Engineer: The target is an EthD domain-containing protein: MIKLTFCLRRLPHLTREEFQTYWRETHAPLVAKHAEVLGILRYVQNHTAYDEMNAGMQASRGGPPSYDGVAELWFESEEAMAANTSEAAAKAGRELLEDEKKFIDLANSPLWFGDEFEVVK

The starting nanobody, numbered sequentially along its chain, is: QVQLVESGGGLVQAGGSLRLSCAASGFTDDDDAMAWFRRAPGKEREFVAAINWDGTSTFYTDSVKGRFTISRDHAKNTVSLQMNSLRPEDTAVYYCATFDDWQFRFYWGQGTRVTVSA

The two are predicted to dock like this:
Amino acid sequence: MIKLTFCLRRLPHLTREEFQTYWRETHAPLVAKHAEVLGILRYVQNHTAYDEMNAGMQASRGGPPSYDGVAELWFESEEAMAANTSEAAAKAGRELLEDEKKFIDLANSPLWFGDEFEVVK
Amino acid sequence: QVQLVESGGGLVQAGGSLRLSCAASGFTDDDDAMAWFRRAPGKEREFVAAINWDGTSTFYTDSVKGRFTISRDHAKNTVSLQMNSLRPEDTAVYYCATFDDWQFRFYWGQGTRVTVSA
Repeated sequence: MIKLTFCLRRLPHLTREEFQTYWRETHAPLVAKHAEVLGILRYVQNHTAYDEMNAGMQASRGGPPSYDGVAELWFESEEAMAANTSEAAAKAGRELLEDEKKFIDLANSPLWFGDEFEVVK
Repeated sequence: QVQLVESGGGLVQAGGSLRLSCAASGFTDDDDAMAWFRRAPGKEREFVAAINWDGTSTFYTDSVKGRFTISRDHAKNTVSLQMNSLRPEDTAVYYCATFDDWQFRFYWGQGTRVTVSA
């Protein structure tokens, strides 16, 4: 399986709570609705929380602020994605991108495909 | 199926300019990003420039920054690449591409040849 990681920053006019509520209650059902046609095998939302602990870790490392959440999506393979050419999949993808624009600061929210290497079960 | 047709290639002397154009037809979506790639003889296809769906964000490979300008016309579903201050190393077949988000796929045109003579 290959994994898409999407590190999310909220649009500037949203609070963290507004962003996470929309993501969980509005966007997540849209992803679920389209999961089969898009070939999404698993979808996980990591909602940023524990702000005091996060601030401590940021200060300790001199690091950047955290993202507002991380989306993780699993697909069967690069080959399976290449084979997914239906008009239904194209329409589903457009609907998801349009919804992302409503709450995600896309210009500052990096995403990438990667392979997992499990070190500790 | 999406069809992309490039035009505007040709022979030009170094320091000259060309404007490439790409018309999209068939199953197309105004929301797709559009891009230009190029393949020089004996090399792999490389990214040149991209423009997002509403034209507000543009991206360029470093070697063309300040010389090339990507633009799009939503009403005509076309993308253009204005290439100024051309150099011999810009010689390549230039391909128009559209990226279908969430299918993670490029659709490619047939390419237009650009030759820059010293």

Analyst: All structures and binding effects here are computed, and would need experiments to confirm them.

Engineer: Binder D29, in CDR1, lies against target R94 and forms a salt bridge with it. Could D29→S give a tighter hold?

Analyst: No, the predicted hold stays similar. Serine keeps the contact with R94 without the charge pairing, which suggests this salt bridge is dispensable. The starting design stays.

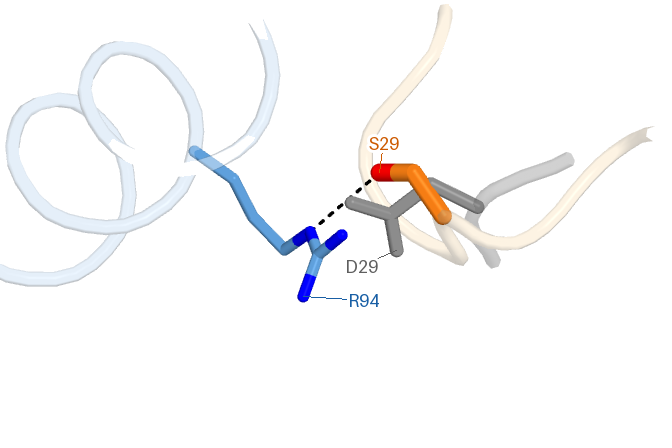
D29→S beside target R94, with the old side chain gray, the new one orange and the target blue. Only one of the repeated predictions is pictured each time, with dashes for its possible hydrogen bonds; some don't hold up in repeat predictions, and the text doesn't count them.

Engineer: Binder S57, in CDR2, has no consistent target contact. Is binding preserved, improved or reduced after S57→R?

Analyst: Preserved, in the prediction. Arginine only grazes target A107, apparently too lightly to matter, and is not kept.

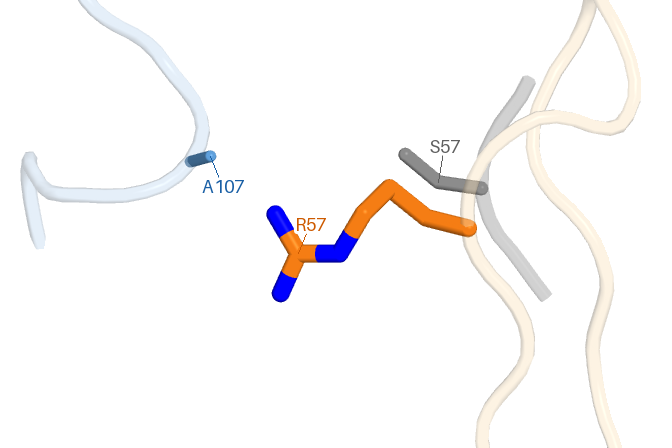
S57→R near target A107.

Engineer: Binder D29, W53 and D101 touch target R94, K101 and L97 respectively, while binder Q103 hydrogen-bonds to the target's N84 backbone and rests on A89 and A90. Could D29→S/W53→V/D101→S/Q103→N boost affinity?

Analyst: No, predicted binding falls, and the candidate cannot be placed reliably. The shorter asparagine may miss the backbone that glutamine reaches, but no single substitution can be blamed.

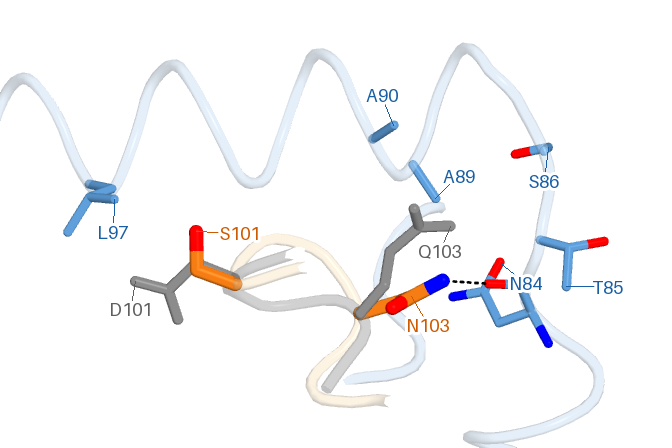
Q103→N and D101→S with target N84, A89, A90 and L97.

Engineer: Binder F27, in CDR1, brushes target R94. Could F27→V tighten the starting design's hold?

Analyst: No, the modelled hold is much the same. Valine makes no lasting contact, and binder F104 loses its packing against target F75. Neither contact appears decisive here, and the starting design remains the best design so far.

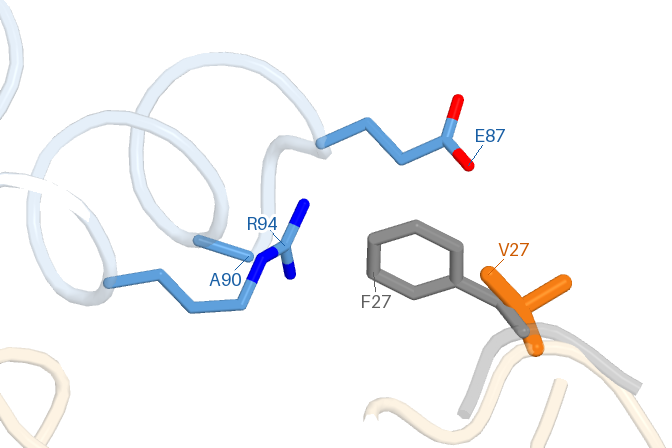
F27→V with target E87, A90 and R94.

Engineer: Binder D100, in CDR3, just reaches target A90. How does binding fare after D100→F?

Analyst: It is predicted to improve, making this the best design so far. Phenylalanine settles against A90, whose small nonpolar side chain probably suits a ring better than a carboxylate. Binder D32 also gains a salt bridge with target R94, which may contribute, although binder D101 loses its packing against target L97.

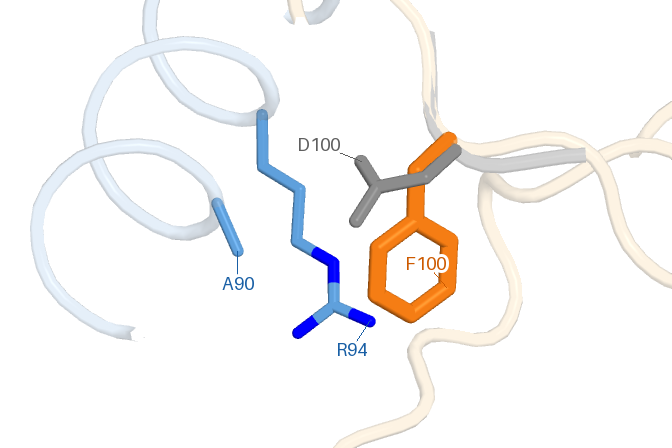
D100→F with target A90 and R94.

Engineer: With D100→F carried forward, binder F27 rests against target E87 and A90. Could F27→V boost affinity in this setting?

Analyst: No, computed binding stays level, so F27 remains. The smaller valine gives up both contacts, suggesting that they add little.

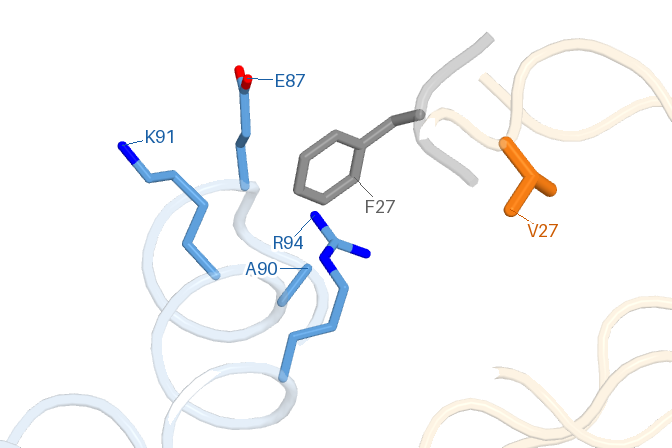
F27→V with target E87, A90, K91 and R94.

Engineer: Binder R105, in CDR3, hydrogen-bonds to the target's A82 backbone and leans on T85. Could R105→P give a firmer grip?

Analyst: No, the predicted grip is far looser, with no dependable placement on the target. Proline removes the arginine contacts, but also restricts the backbone and lacks an amide hydrogen, so it may distort the loop in this design.

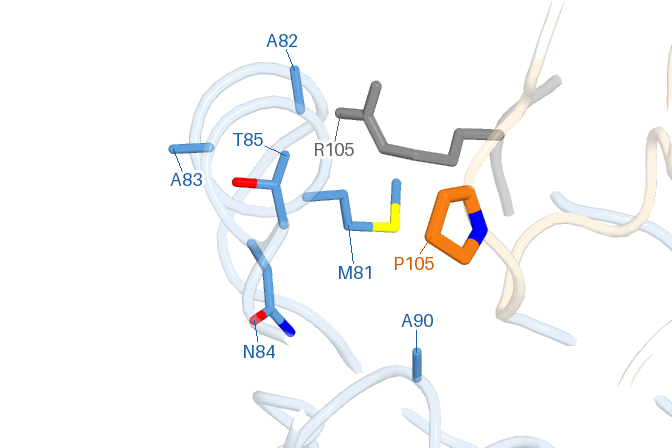
R105→P laid onto the earlier design's pose, with target M81, A82, N84 and T85.

Engineer: Back at binder F27, against target E87 and A90, does F27→Y preserve, improve or reduce binding?

Analyst: It preserves predicted binding and is not adopted. Tyrosine only skims target E87, A90 and R94, while binder D101 regains its packing against target L97. The added hydroxyl seems to find no useful partner.

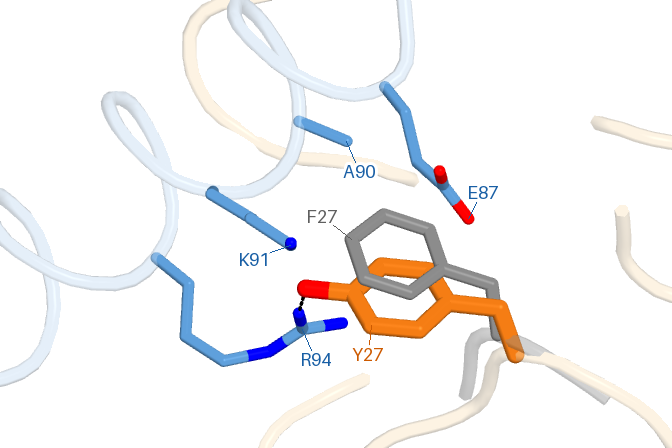
F27→Y with target E87, A90, K91 and R94.

Engineer: Could R105→S boost affinity, replacing the arginine that contacts target A82 and T85?

Analyst: No, binding is expected to stay level, and R105 stays. Serine has no persistent target contact, so the arginine's interactions look expendable. That points to backbone shape as the likelier trouble with proline.

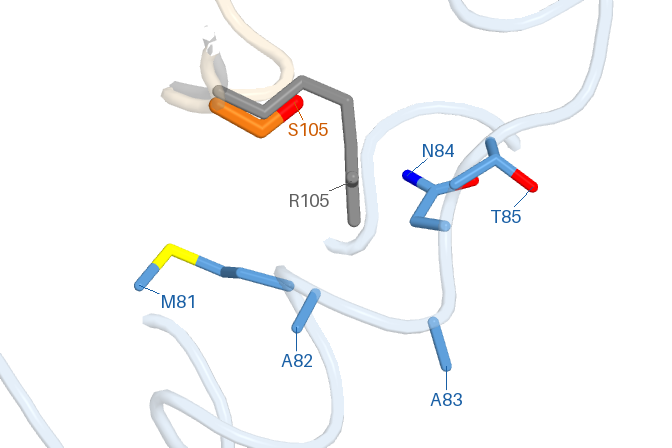
R105→S with target M81, A82, N84 and T85.

Engineer: Binder T28, in CDR1, has no regular partner on the target. Could T28→Y tighten the hold?

Analyst: No, the computed hold is similar. The larger tyrosine reaches target R94 only glancingly, probably burying too little surface to help, and is left out.

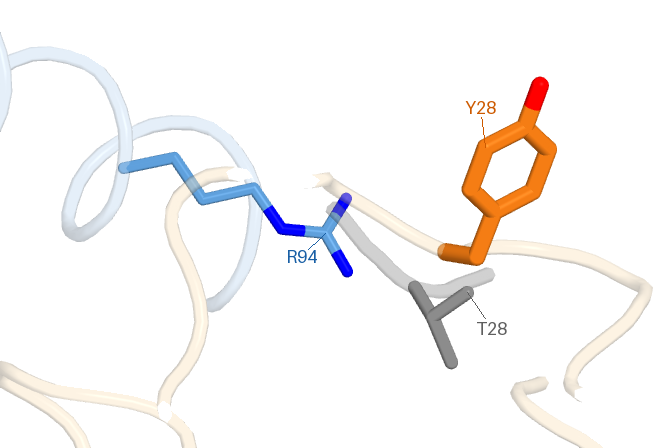
T28→Y near target R94.

Engineer: Binder F27 touches target E87 and A90, while binder T28 is unengaged. Binder Q103 bonds to the target backbone at N84 and S86 and rests on A89 and A90, and binder F104 nestles among target L4, F75, M81 and F113. What happens to binding with F27→V/T28→Q/Q103→L/F104→I?

Analyst: It is greatly reduced in the prediction, and no trustworthy pose emerges. F27→V alone is tolerated, so suspicion falls mainly on CDR3: leucine cannot make glutamine's side-chain hydrogen bonds, and isoleucine may fill the hydrophobic site less well than a ring. Their separate effects are unknown.

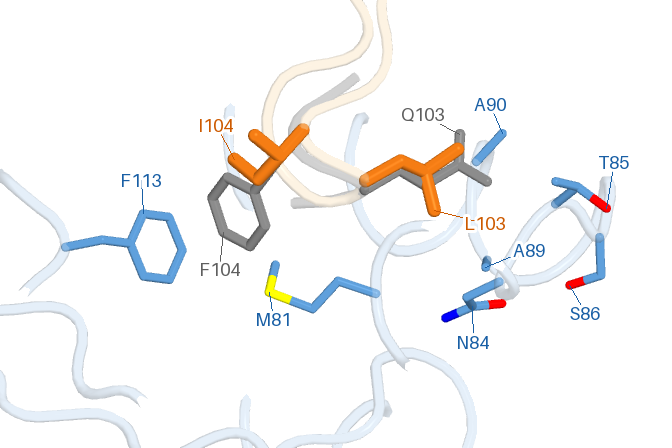
Q103→L and F104→I with target M81, N84, S86, A89, A90 and F113.

Engineer: In the best design so far, binder W53 in CDR2 only grazes target K101. Could W53→Y give a tighter hold?

Analyst: No, the predicted hold hardly changes, so W53 remains. The smaller ring loses that contact, which was presumably too faint to be missed.

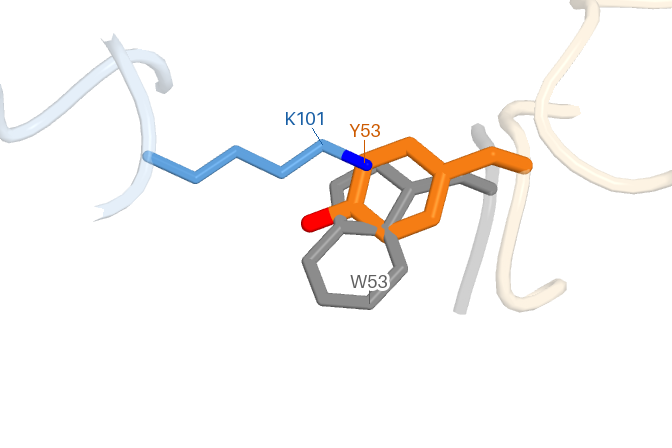
W53→Y near target K101.

Engineer: Is binding preserved, improved or reduced when F27→L replaces the ring lying against target E87 and A90?

Analyst: Preserved, as modelled, and F27 stays. Leucine merely brushes E87. With valine and tyrosine also tolerated, this position seems undemanding about side-chain shape.

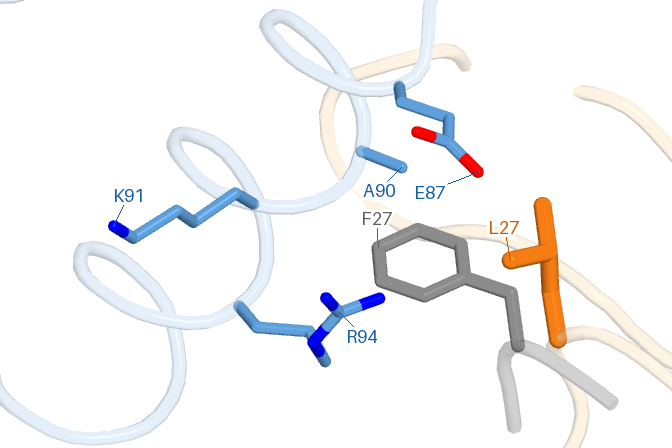
F27→L with target E87, A90, K91 and R94.

Engineer: Binder D29 now has only a light contact with target R94. Could D29→S boost affinity alongside D100→F?

Analyst: Yes, it boosts predicted binding and gives the best design so far. Serine packs against R94, and binder framework residue Q1 gains contact with target E87. The same substitution is neutral in the starting design, where it costs a salt bridge. Here binder D32 pairs with R94, so a small neutral residue may fit alongside better than another acid.

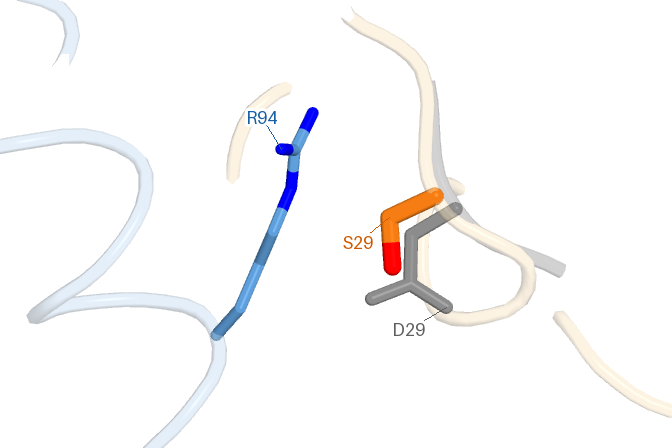
D29→S beside target R94.

Engineer: Binder D101, in CDR3, skims target G93 and L97. Could adding D101→P tighten the hold?

Analyst: Yes, the modelled hold is tighter, and this becomes the best design so far. Proline sits against target R94 and L97. Binder D31 also gains packing against L97, while binder W102 loses its contact with target F75. A nonpolar ring probably suits this helix surface better than aspartate, and may steady the loop.

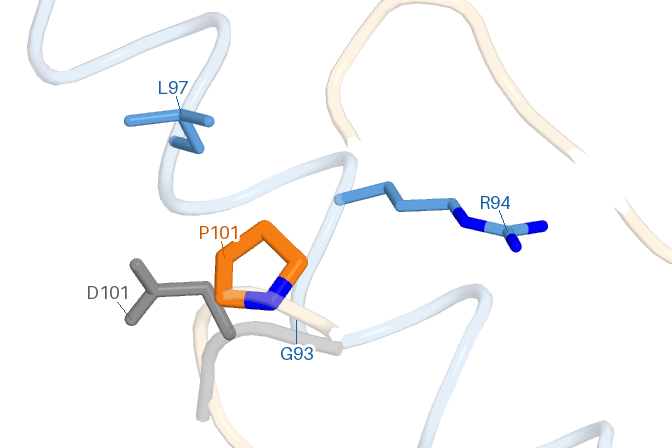
D101→P with target G93, R94 and L97.

Engineer: With that proline in place, binder W53 lies against target K101 and L106. How does binding respond to W53→E?

Analyst: It is predicted to weaken, so the substitution is dropped. Glutamate forms a salt bridge with K101 but sits near the like charge of target E98. Binder D31 also loses its own bridge to K101 and its packing against target L97 and E98. The repulsion and lost contacts plausibly outweigh the new pairing.

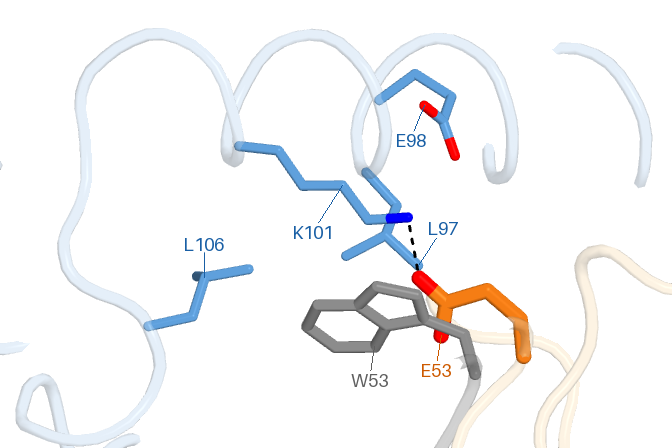
W53→E with target L97, E98, K101 and L106.

Engineer: Binder W53 contacts target K101 and L106, binder R105 rests on target T85, and binder T56 and F99 have no stable target contacts. Could W53→G/T56→S/F99→Q/R105→P boost affinity?

Analyst: No, expected binding falls, and none is carried forward. Of the new residues only proline engages the target, at M81 and A82. Binder Y107 gains packing and a backbone hydrogen bond at target T85, and binder P101 meets target G93. However, binder F27 loses target K91 and R94, and binder D31 loses target L97. The loops seem to rearrange, accommodating proline better than before, but the cause of the decline is not isolated.

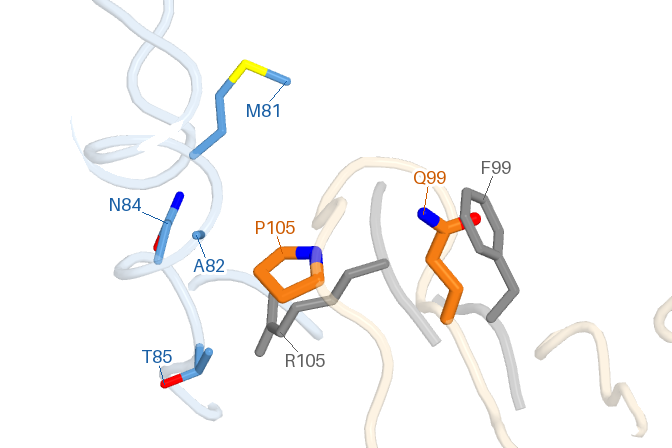
R105→P and F99→Q with target M81, A82, N84 and T85.

Engineer: Binder D31 touches target R94, L97 and E98 and bridges to K101, with its charge close to that of E98. Binder W53 contacts target K101 and L106, binder S57 is unengaged, and binder Y107 brushes target T85. Could D31→S/W53→G/S57→R/Y107→D give a tighter hold?

Analyst: Yes, the predicted hold is tighter, making this the best design so far. Binder S31 hydrogen-bonds to target E98. Binder G53 and D107 make no lasting contact, and binder R57 grazes target A107. Exchanging repulsion for a hydrogen bond is a plausible explanation, though the gain belongs to the substitutions as a group.

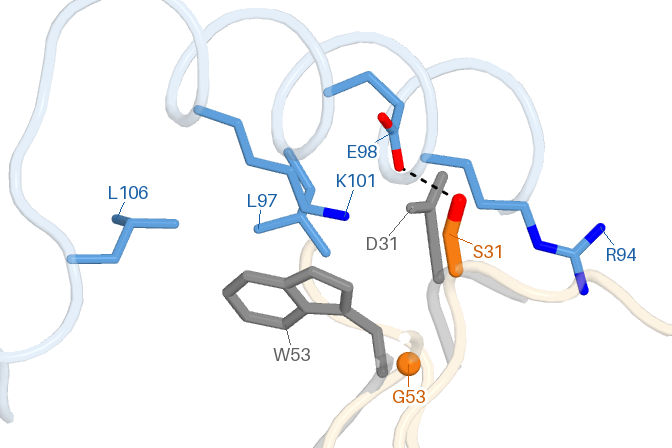
D31→S and W53→G with target R94, L97, E98, K101 and L106.

Engineer: Binder F99, in CDR3, has no consistent contact with the target. Is binding preserved, improved or reduced after F99→L?

Analyst: Reduced, by prediction, so F99 stays. Leucine does not engage the target either, and binder Q103 even gains packing against target T85, so the contacts do not explain the loss. The ring may support the loop from within the nanobody.

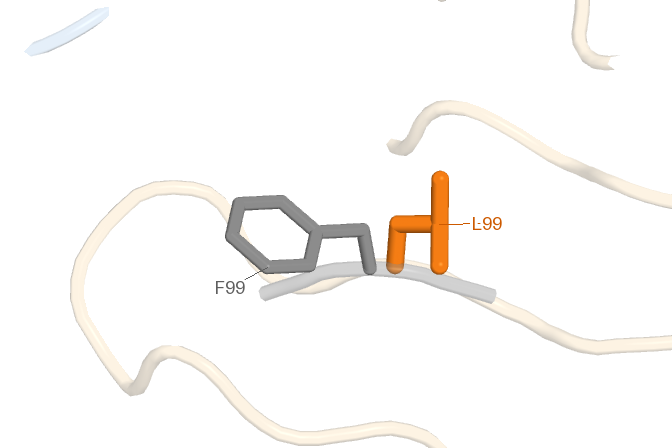
F99→L, with no target residue close enough to be drawn.

Engineer: Which candidate is best overall?

Analyst: The one carrying D29→S/D31→S/W53→G/S57→R/D100→F/D101→P/Y107→D. It is predicted to bind far better than the starting design, and its interface is modelled with confidence.

Its sequence is: QVQLVESGGGLVQAGGSLRLSCAASGFTSDSDAMAWFRRAPGKEREFVAAINGDGTRTFYTDSVKGRFTISRDHAKNTVSLQMNSLRPEDTAVYYCATFFPWQFRFDWGQGTRVTVSA

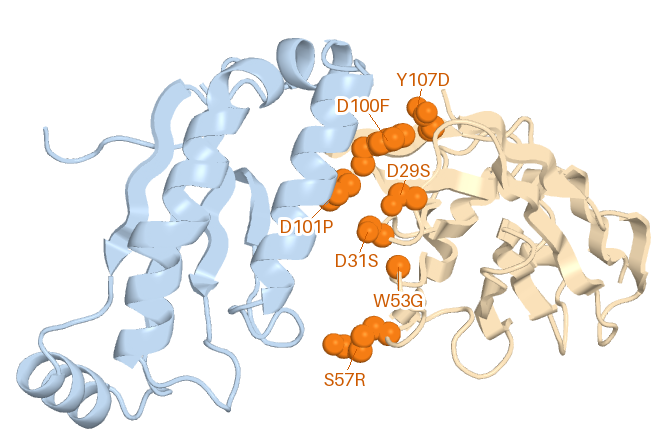
The final complex, with the target pale blue, the binder pale orange and the side chains that differ from the start as orange spheres.

Engineer: What does this target want from a binder?

Analyst: The predictions favor a CDR3 that combines hydrophobic packing with well-placed hydrogen bonds. Binder W102 lies among target L4, L38, L73, G93 and L96 and bonds to E100. Binder Q103 bonds to the target backbone at N84 and S86, and binder F104 sets its ring against target L4, F75, M81 and F113. The case for these rests mostly on contacts, since W102 is never substituted and the others change only in groups. Single substitutions do support nonpolar residues over aspartate just before them: binder F100 against target A90, and binder P101 against target L97.

In CDR1, the predictions favor binder D32 paired with target R94, with small neutral polar side chains at 29 and 31 facing target R94 and E98. Binder positions 27, 28 and 57 tolerate the single changes tried, and 53 needs no large ring. The models argue against acids close to target E98, proline at binder 105, and replacing binder F99 merely because it makes no contact with the target.